# A nanobody against a Paenibacillus carbohydrate-binding domain-containing protein

Target sequence: MSNDETKYVYRCGYEAGPDIRWDEVEPVGLSDTATGEAPRLSTIVRMRRSEAYVHVRFECEDDHVVATYENRDDPIYEEDVVEIFIDTAGEGTSYREYEFSPRGVIFDALIAKAPGQGPKVDTSWDDEGLLLRIERPNERLTVYDIALPIASMERPPEPGTTWRMNVYRIDDDKDGRRHFWAWSPTGAVNFHVPEKFGTVVFV

Starting nanobody, numbered sequentially along the chain: QVQLQESGGGLVQAGGSLRLSCAASGNGFDLSRMGWYRQAPGKEREFVAAIHIGKPTKYADSVKGRFTISRDNAKNTVYLQMNSLKPEDTAVYYCASRGLRYWGQGTQVTVSS

Modelled complex:
């Protein structure tokens, strides 16, 4: 079990909603998923807990948007997407996968992962209380505001609780090249590496 | 483009009943998953009820046993029957579809004591 690289730790504070003062929230950036090298475009992620939600905000520098899918659970990971993976128990065997396209399409699934095997994906699960708002203040910025309902969490984020989490972005550039970015690099072009997730500490 | 239109809100006394409607229209609309949400002043929007073709209906704990979500496929309409209303049910009620991509404008429900 490789879960104690302390480099990727986020302290998630509390703020009563519905409006989060995001400019006061500590940011983290994404880097190349495989190498940890600087990405060509900036992605800033901020997290805050409210009474009912864990709020995750992606602020994505963006110069070319590829988003053609329209339906829930379409394979949006083939195009521009931001992603959140959550293992509330921290055991590396069961976690949630959320994906959000620039058009507001949601993919949500429960993942079961046995050691040495690929993930088993259950798309029949939907996180019913989830909220999503996407804004494009200008042609160079896409902002995702995501609210993940606490009521649906197996292990609620009480003060002192830790979750293993990662956040990712897939960027299709104008030349058709795909770029894969992570908060906690996994060492490969593979997001399903729960032993490489970071740690979110709820305070 | 999908359009959702809520109706049926209003003022009601505690213990009373209301029936909300959400009429859906638009080309390419996915009707398999619909839900009701509500937002009280100064509070975060919260889940109320969901209906999925082929799955059991789901309810927030605070409304379970009092509210019923249903669907009329012929009318392309989703309903929320609200019984035994309490002042804490006062909120703007929204319907949503397609994984929360589309929202109605909301309808006000006010429950007086």
């Amino acid at each position: 079990m490789s879960n104690d690289e302390t480099k990727y730790v986020y302290r998630c504070g509390y703020e009563a909603g519905p409006d989060i003062r995001w400019d006061e929230v500590e940011p983290v950036g994404l880097s190349d998923t495989a190498t940890g090298e600087a990405p060509r475009l900036s992605t800033i992620v901020r997290m805050r807990r409210s009474e009912a939600y864990v709020h995750v905000r992606f602020e994505c520098e963006d110069d070319h948007v590829v988003a053609t899918y329209e339906n829930r659970d379409d394979p949006i990971y083939e195009e521009d997407v931001v992603e959140i993976f959550i293992d509330t128990a921290g055991e590396g065997t069961s976690y949630r996968e959320y994906e959000f396209s620039p058009r507001g399409v949601i993919f949500d699934a429960l993942i079961a992962k046995a050691p040495g095997q690929g993930p088993k994906v259950d798309t029949s699960w939907d996180d019913e209380g989830l909220l999503l708002r996407i804004e494009r203040p200008n042609e160079r910025l896409t902002v995702y505001d995501i609210a993940l309902p606490i009521a649906s969490m197996e292990r609620p984020p009480e003060p002192g609780t830790t979750w293993r989490m990662n956040v990712y972005r897939i960027d299709d550039d104008k030349d058709g090249r795909r770029h894969f970015w992570a908060w906690s690099p996994t060492g490969a072009v593979n997001f399903h590496v729960p032993e490489k997730f970071g740690t979110v500490v709820f305070v | 483009q999908v359009q959702l239109q809520e109706s049926g809100g209003g003022l009601v006394q505690a213990g009373g009943s209301l029936r909300l409607s959400c009429a859906a229209s638009g080309n390419g609309f996915d009707l398999s998953r619909m839900g009701w949400y509500r937002q009280a002043p100064g509070k975060e929007r919260e889940f109320v009820a969901a209906i999925h073709i082929g799955k059991p209906t789901k309810y927030a704990d605070s409304v379970k046993g009092r509210f019923t979500i249903s669907r009329d496929n012929a009318k392309n309409t989703v309903y929320l029957q609200m019984n035994s209303l309490k002042p804490e049910d006062t909120a703007v009620y929204y319907c949503a579809s397609r994984g929360l991509r589309y929202w109605g404008q909301g309808t006000q429900v006010t429950v007086s004591s």

All structures and binding outcomes here were predicted by computation, not measured.

## 1. Mutant R98K

Arg98, in the binder's CDR3, formed a salt bridge with target Glu70. When R98K was introduced, the predicted verdict for binding was essentially no change, and the starting design remained the parent. Lys98 found no lasting partner, suggesting that the bridge contributed little in this setting.

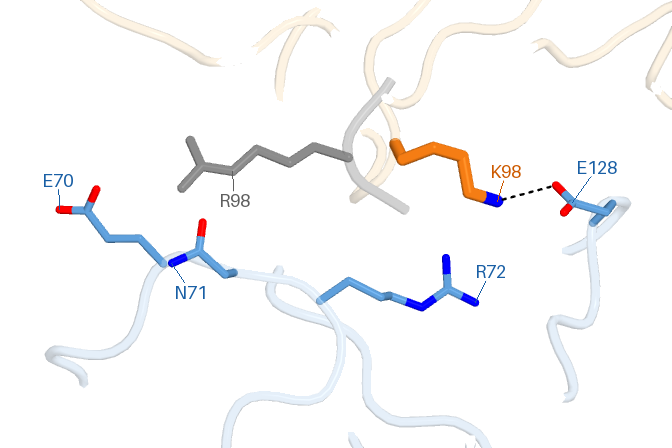
R98K near target Glu70, Asn71, Arg72 and Glu128, with the old side chain gray, the new one orange and target residues blue. Dashes in these pictures mark polar contacts in a single prediction; a bond that most other predictions lack is treated as absent in the text.

## 2. Mutant H52K, R101E

The binder's CDR2 His52 packed against and hydrogen-bonded to target Glu128. Its CDR3 Arg101 hydrogen-bonded to the backbone of target Arg103, close to that residue's like charge. Together, H52K and R101E were expected to improve binding greatly, and this mutant became the parent.

Lys52 formed a salt bridge with target Asp126, while Glu101 packed against target Ile106. Elsewhere, binder Arg33 gained a bridge to target Asp73, and binder Arg98 gained hydrogen bonds to the backbone of target Glu128 and Leu130. Binder Lys55 lost its bridge to Asp126, and binder Leu100 left target Leu131. Better charge matching probably helped, though neither mutation was tested alone.

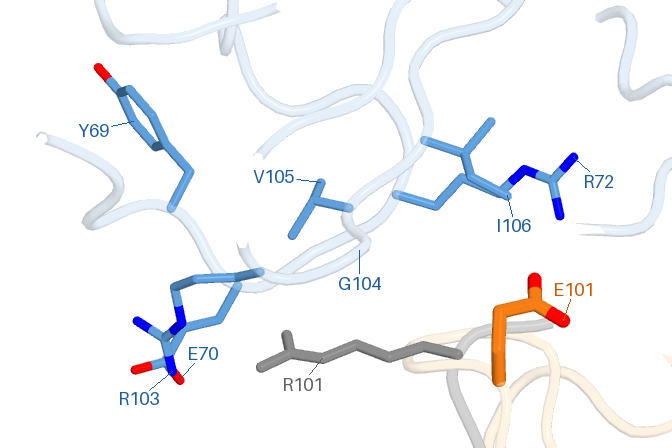
R101E with target Glu70, Arg72, Arg103 and Ile106.

## 3. Mutant K58A, G99R, L100V

In the binder, CDR2 Lys58 lay against target Glu128. In CDR3, Gly99 grazed target Gly104, and Leu100 brushed target Glu70, Arg103 and Val105. K58A, G99R and L100V amounted to a predicted upgrade to binding, and all three were carried forward.

Ala58 lost contact and Val100 stayed peripheral, but Arg99 packed against target Asn71 and formed a backbone-to-backbone hydrogen bond with target Arg72. This may have anchored the loop, although the mutations' effects could not be separated.

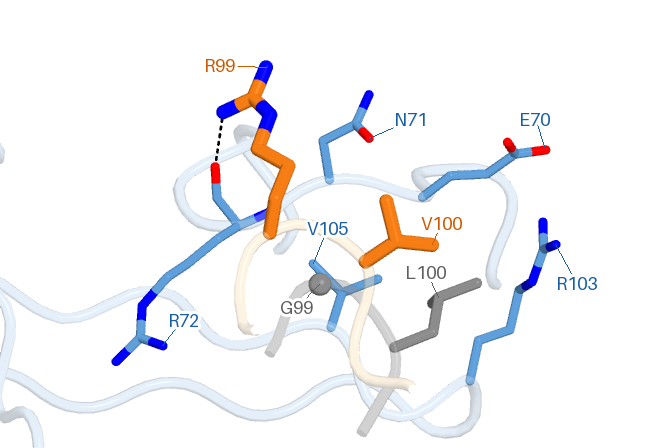
G99R and L100V with target Glu70, Asn71, Arg72, Arg103 and Val105.

## 4. Mutant R33E, R99Y

The binder's CDR1 Arg33 formed a salt bridge with target Asp126 despite lying near target Arg72, while its Arg99 held target Asn71 and Arg72. With R33E and R99Y introduced, the predicted verdict was severe impairment, and the parent stayed. No reliable binding arrangement emerged. Glutamate could have turned attraction to Asp126 into repulsion, but the tyrosine might also have been responsible.

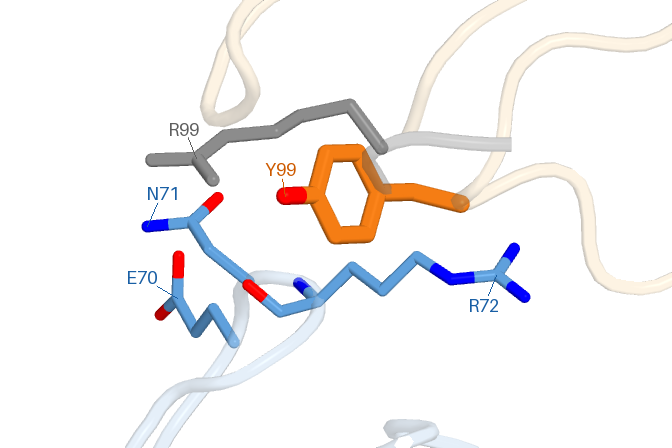
R99Y, overlaid on the parent's pose, with target Glu70, Asn71 and Arg72.

## 5. Mutant K55L, R98Y

The binder's CDR2 Lys55 only skimmed target Ser124. Its Arg98 hydrogen-bonded through its own backbone to target Arg72, despite their like charges, and also bonded to the backbone of target Glu128 and Leu130. K55L with R98Y was expected to weaken binding sharply and was dropped. The mutant could not be placed with confidence. Arg98 had more contacts to lose, making its replacement the likelier cause.

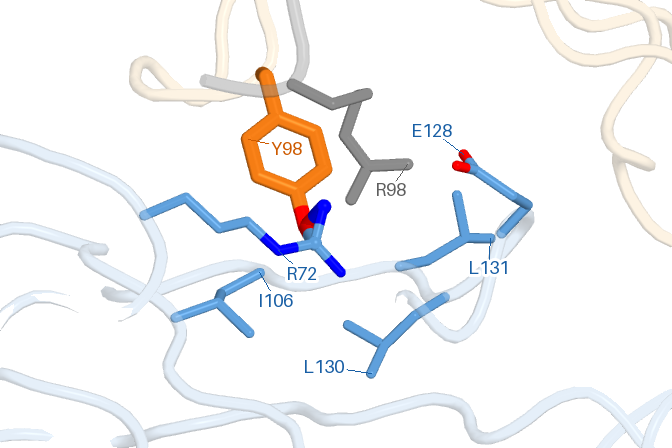
R98Y with target Arg72, Ile106, Glu128, Leu130 and Leu131.

## 6. Mutant K52F, R98G

Binder Lys52 paired with target Asp126, and binder Arg98 linked target Arg72, Glu128 and Leu130. K52F with R98G counted as a major downgrade to predicted binding, so the parent was kept. The mutant's position on the target was uncertain. Phenylalanine cannot form a salt bridge and glycine has no side chain to donate hydrogen bonds, so either loss might have sufficed.

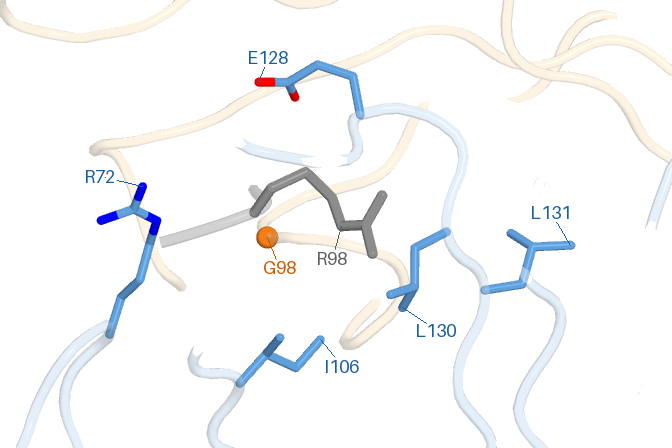
R98G with target Arg72, Ile106, Glu128, Leu130 and Leu131.

## 7. Mutant R99Y

Binder Arg99 rested on target Asn71 and bonded to the backbone of target Arg72. When R99Y was introduced alone, the predicted verdict was strong impairment, and it was not retained.

The binder shifted, leaving Tyr99 without a stable contact. Binder Arg98 lost its bonds to target Arg72 and Glu128, and framework Arg45 left target Leu131. New contacts from binder Glu44, Lys55 and Ala58 apparently did not compensate. The rigid, bulky ring probably fitted poorly beside Asn71.

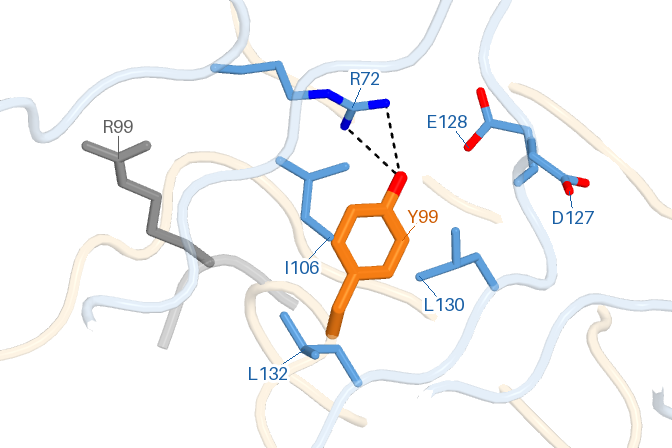
R99Y, with the parent overlaid on the mutant's pose, near target Arg72, Ile106, Glu128 and Leu130.

## 8. Mutant R98P, R99Y

Binder Arg98 and Arg99 both hydrogen-bonded through their backbones to target Arg72. R98P with R99Y was expected to weaken binding greatly, leaving the parent in place. No dependable complex was modelled. Proline restricts the backbone and lacks an amide hydrogen, but R99Y was already damaging alone, so proline's share remained unknown.

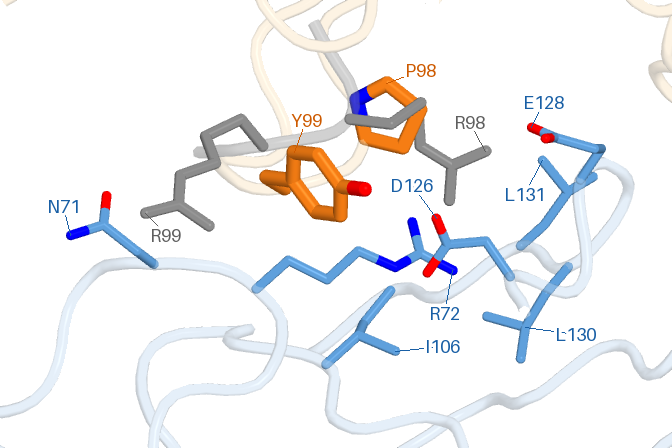
R98P and R99Y, overlaid on the parent's pose, with target Asn71, Arg72, Glu128 and Leu130.

## 9. Mutant R33N

Binder Arg33 lay near target Arg72 and paired with target Asp126. R33N represented a large predicted downgrade to binding and was discarded. The mutant had no convincing placement. Short, neutral asparagine would have relieved any repulsion from Arg72, so the result suggested that arginine's reach and attraction to Asp126 mattered more.

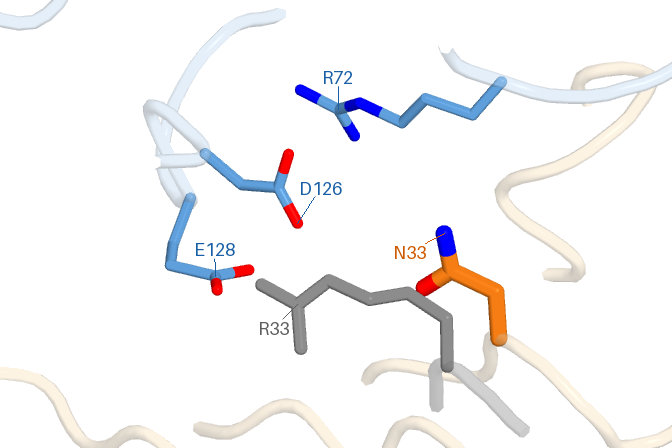
R33N with target Arg72, Asp126 and Glu128.

## 10. Mutant R98F, R99N

Binder Arg98 reached the backbone of target Glu128 and Leu130, while neighboring Arg99 lay against target Asn71. With R98F and R99N introduced, the predicted verdict was heavy impairment, and the parent stood. The binding geometry was unresolved. Phenylalanine could not reproduce arginine's side-chain hydrogen bonds, though this pair alone did not show which mutation was responsible.

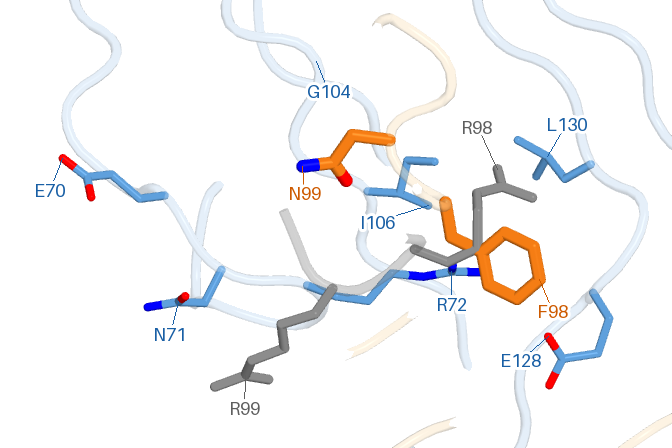
R98F and R99N with target Asn71, Arg72, Glu128 and Leu130.

## 11. Mutant A50L

Ala50, in the binder's CDR2, packed against target Glu128. A50L was expected to weaken binding and was not adopted. Leu50 touched the same residue, so the contacts did not explain the decline. A larger hydrophobic group may have crowded the glutamate or shielded its charge from water.

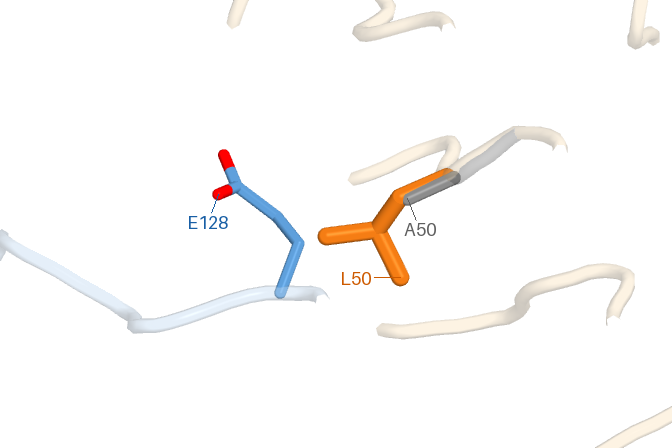
A50L with target Glu128.

## 12. Mutant R98L

Binder Arg98 connected target Arg72 with the backbone of target Glu128 and Leu130. R98L alone was a steep downgrade to predicted binding, and the parent was retained. No trustworthy arrangement was found. This isolated the importance of position 98, where leucine offered no side-chain donors for backbone carbonyls. Lysine had been tolerated in mutant 1, but before those bonds had formed.

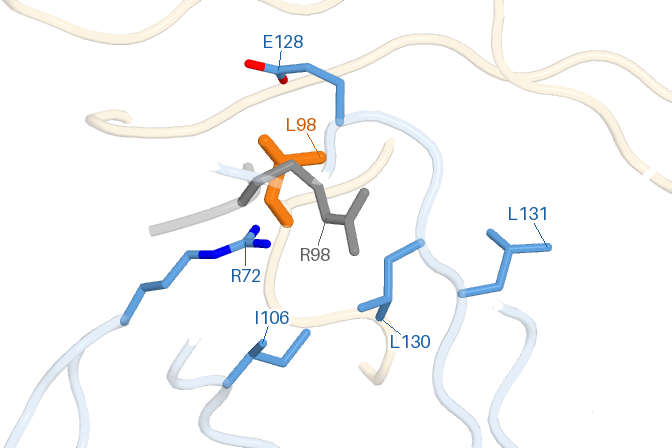
R98L with target Arg72, Ile106, Glu128, Leu130 and Leu131.

## 13. Mutant K55R

Binder Lys55 made only glancing contact with target Ser124. When K55R was introduced, the predicted verdict was no appreciable change, so lysine stayed. Arg55 added a hydrogen bond to the Ser124 backbone. At the edge of the interface, such a bond may merely have replaced one to water.

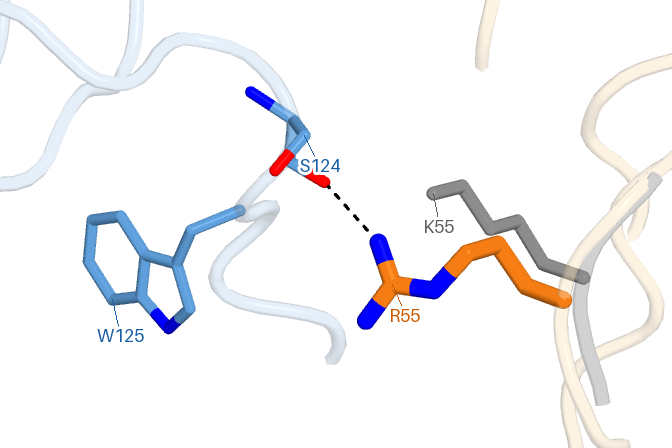
K55R with target Ser124 and Trp125.

## 14. Mutant R33D, R99Y

Binder Arg33 bridged to target Asp126, and binder Arg99 engaged target Asn71 and Arg72. R33D with R99Y was expected to weaken binding drastically and was set aside. The binder could not be positioned reliably. Aspartate would have brought a like charge toward Asp126, but its effect could not be distinguished from that of the tyrosine.

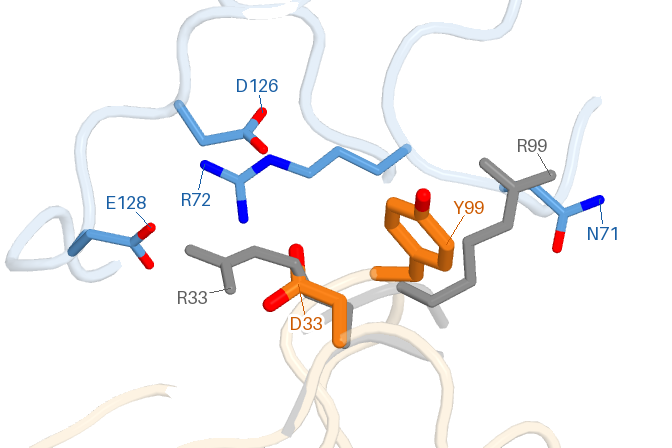
R33D and R99Y, overlaid on the parent's pose, with target Asn71, Arg72, Asp126 and Glu128.

## 15. Mutant F29N, A58K

Neither the binder's CDR1 Phe29 nor its CDR2 Ala58 touched the target consistently. F29N with A58K was a predicted upgrade to binding and became the parent.

Asn29 made no lasting contact, whereas the restored Lys58 packed against target Glu128 and formed a salt bridge with it. That bridge was the more evident explanation, implying that mutant 3 may have improved despite K58A. An indirect contribution from F29N remained possible.

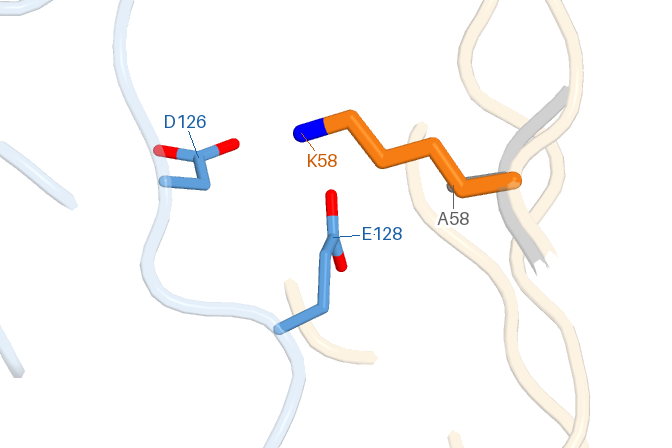
A58K with target Asp126 and Glu128.

## 16. Mutant R99N

In this parent, binder Arg99 hydrogen-bonded to target Asn71 and, backbone to backbone, to target Arg72. When R99N was introduced, the predicted verdict was improvement, and it was kept.

Asn99 preserved both bonds, and binder Arg33 gained packing against target Asp126. A compact, neutral side chain may have served equally well as a bonding partner while removing positive charge near Arg72. In hindsight, R98F was the likelier problem in mutant 10, although the parents differed.

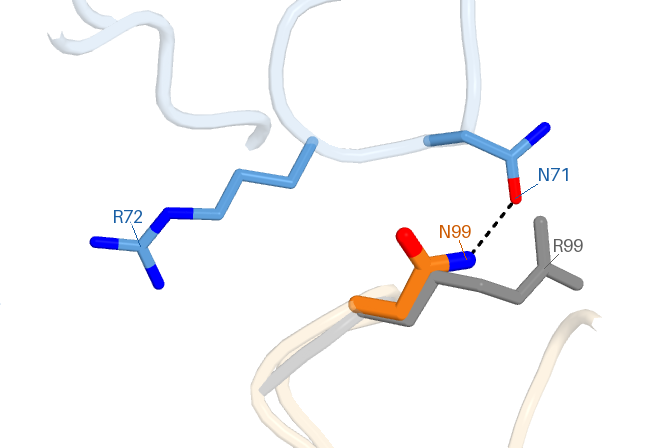
R99N with target Asn71 and Arg72.

## What the target wants from a binder

Mutant 16 was the best design overall, with a confidently modelled interface and far better predicted binding than the start. It carried F29N, H52K, G99N, L100V and R101E.

Final sequence: QVQLQESGGGLVQAGGSLRLSCAASGNGNDLSRMGWYRQAPGKEREFVAAIKIGKPTKYADSVKGRFTISRDNAKNTVYLQMNSLKPEDTAVYYCASRNVEYWGQGTQVTVSS

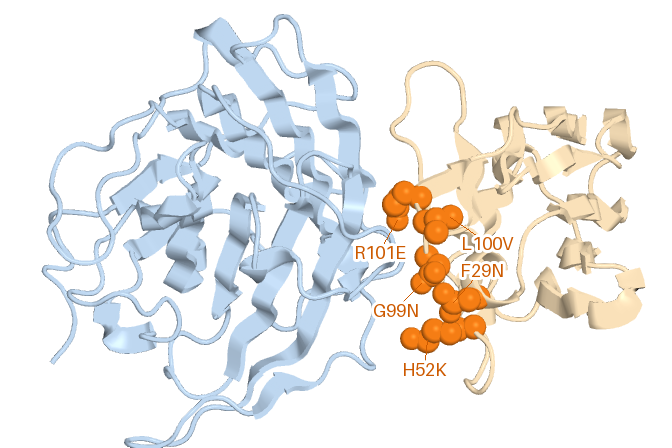
The final complex, with the target pale blue, the binder pale orange and side chains that differ from the start as orange spheres.

The predictions favored long, positive side chains facing the target's acidic loops. Binder Arg33 paired with target Asp73 and Asp126, Lys52 with Asp126, and Lys58 with Glu128. Binder Arg98 bonded to the backbone of target Glu128 and Leu130. Single substitutions gave the strongest evidence for keeping the two arginines.

Beside target Asn71 and Arg72, the predictions favored compact, polar asparagine at binder position 99. They also accommodated Glu101, which finally paired with target Arg72 and packed against target Ile106.

The binder's framework supplied further contacts, untested by mutation. Tyr37 and Phe47 met the target's Glu128 region, Glu44 and Arg45 engaged the strand around target Tyr53, and Trp103 packed against target Leu131.

The predictions argued against neutral or acidic replacements for binder Arg33, hydrophobic replacements for Arg98, tyrosine at position 99 and added bulk at Ala50.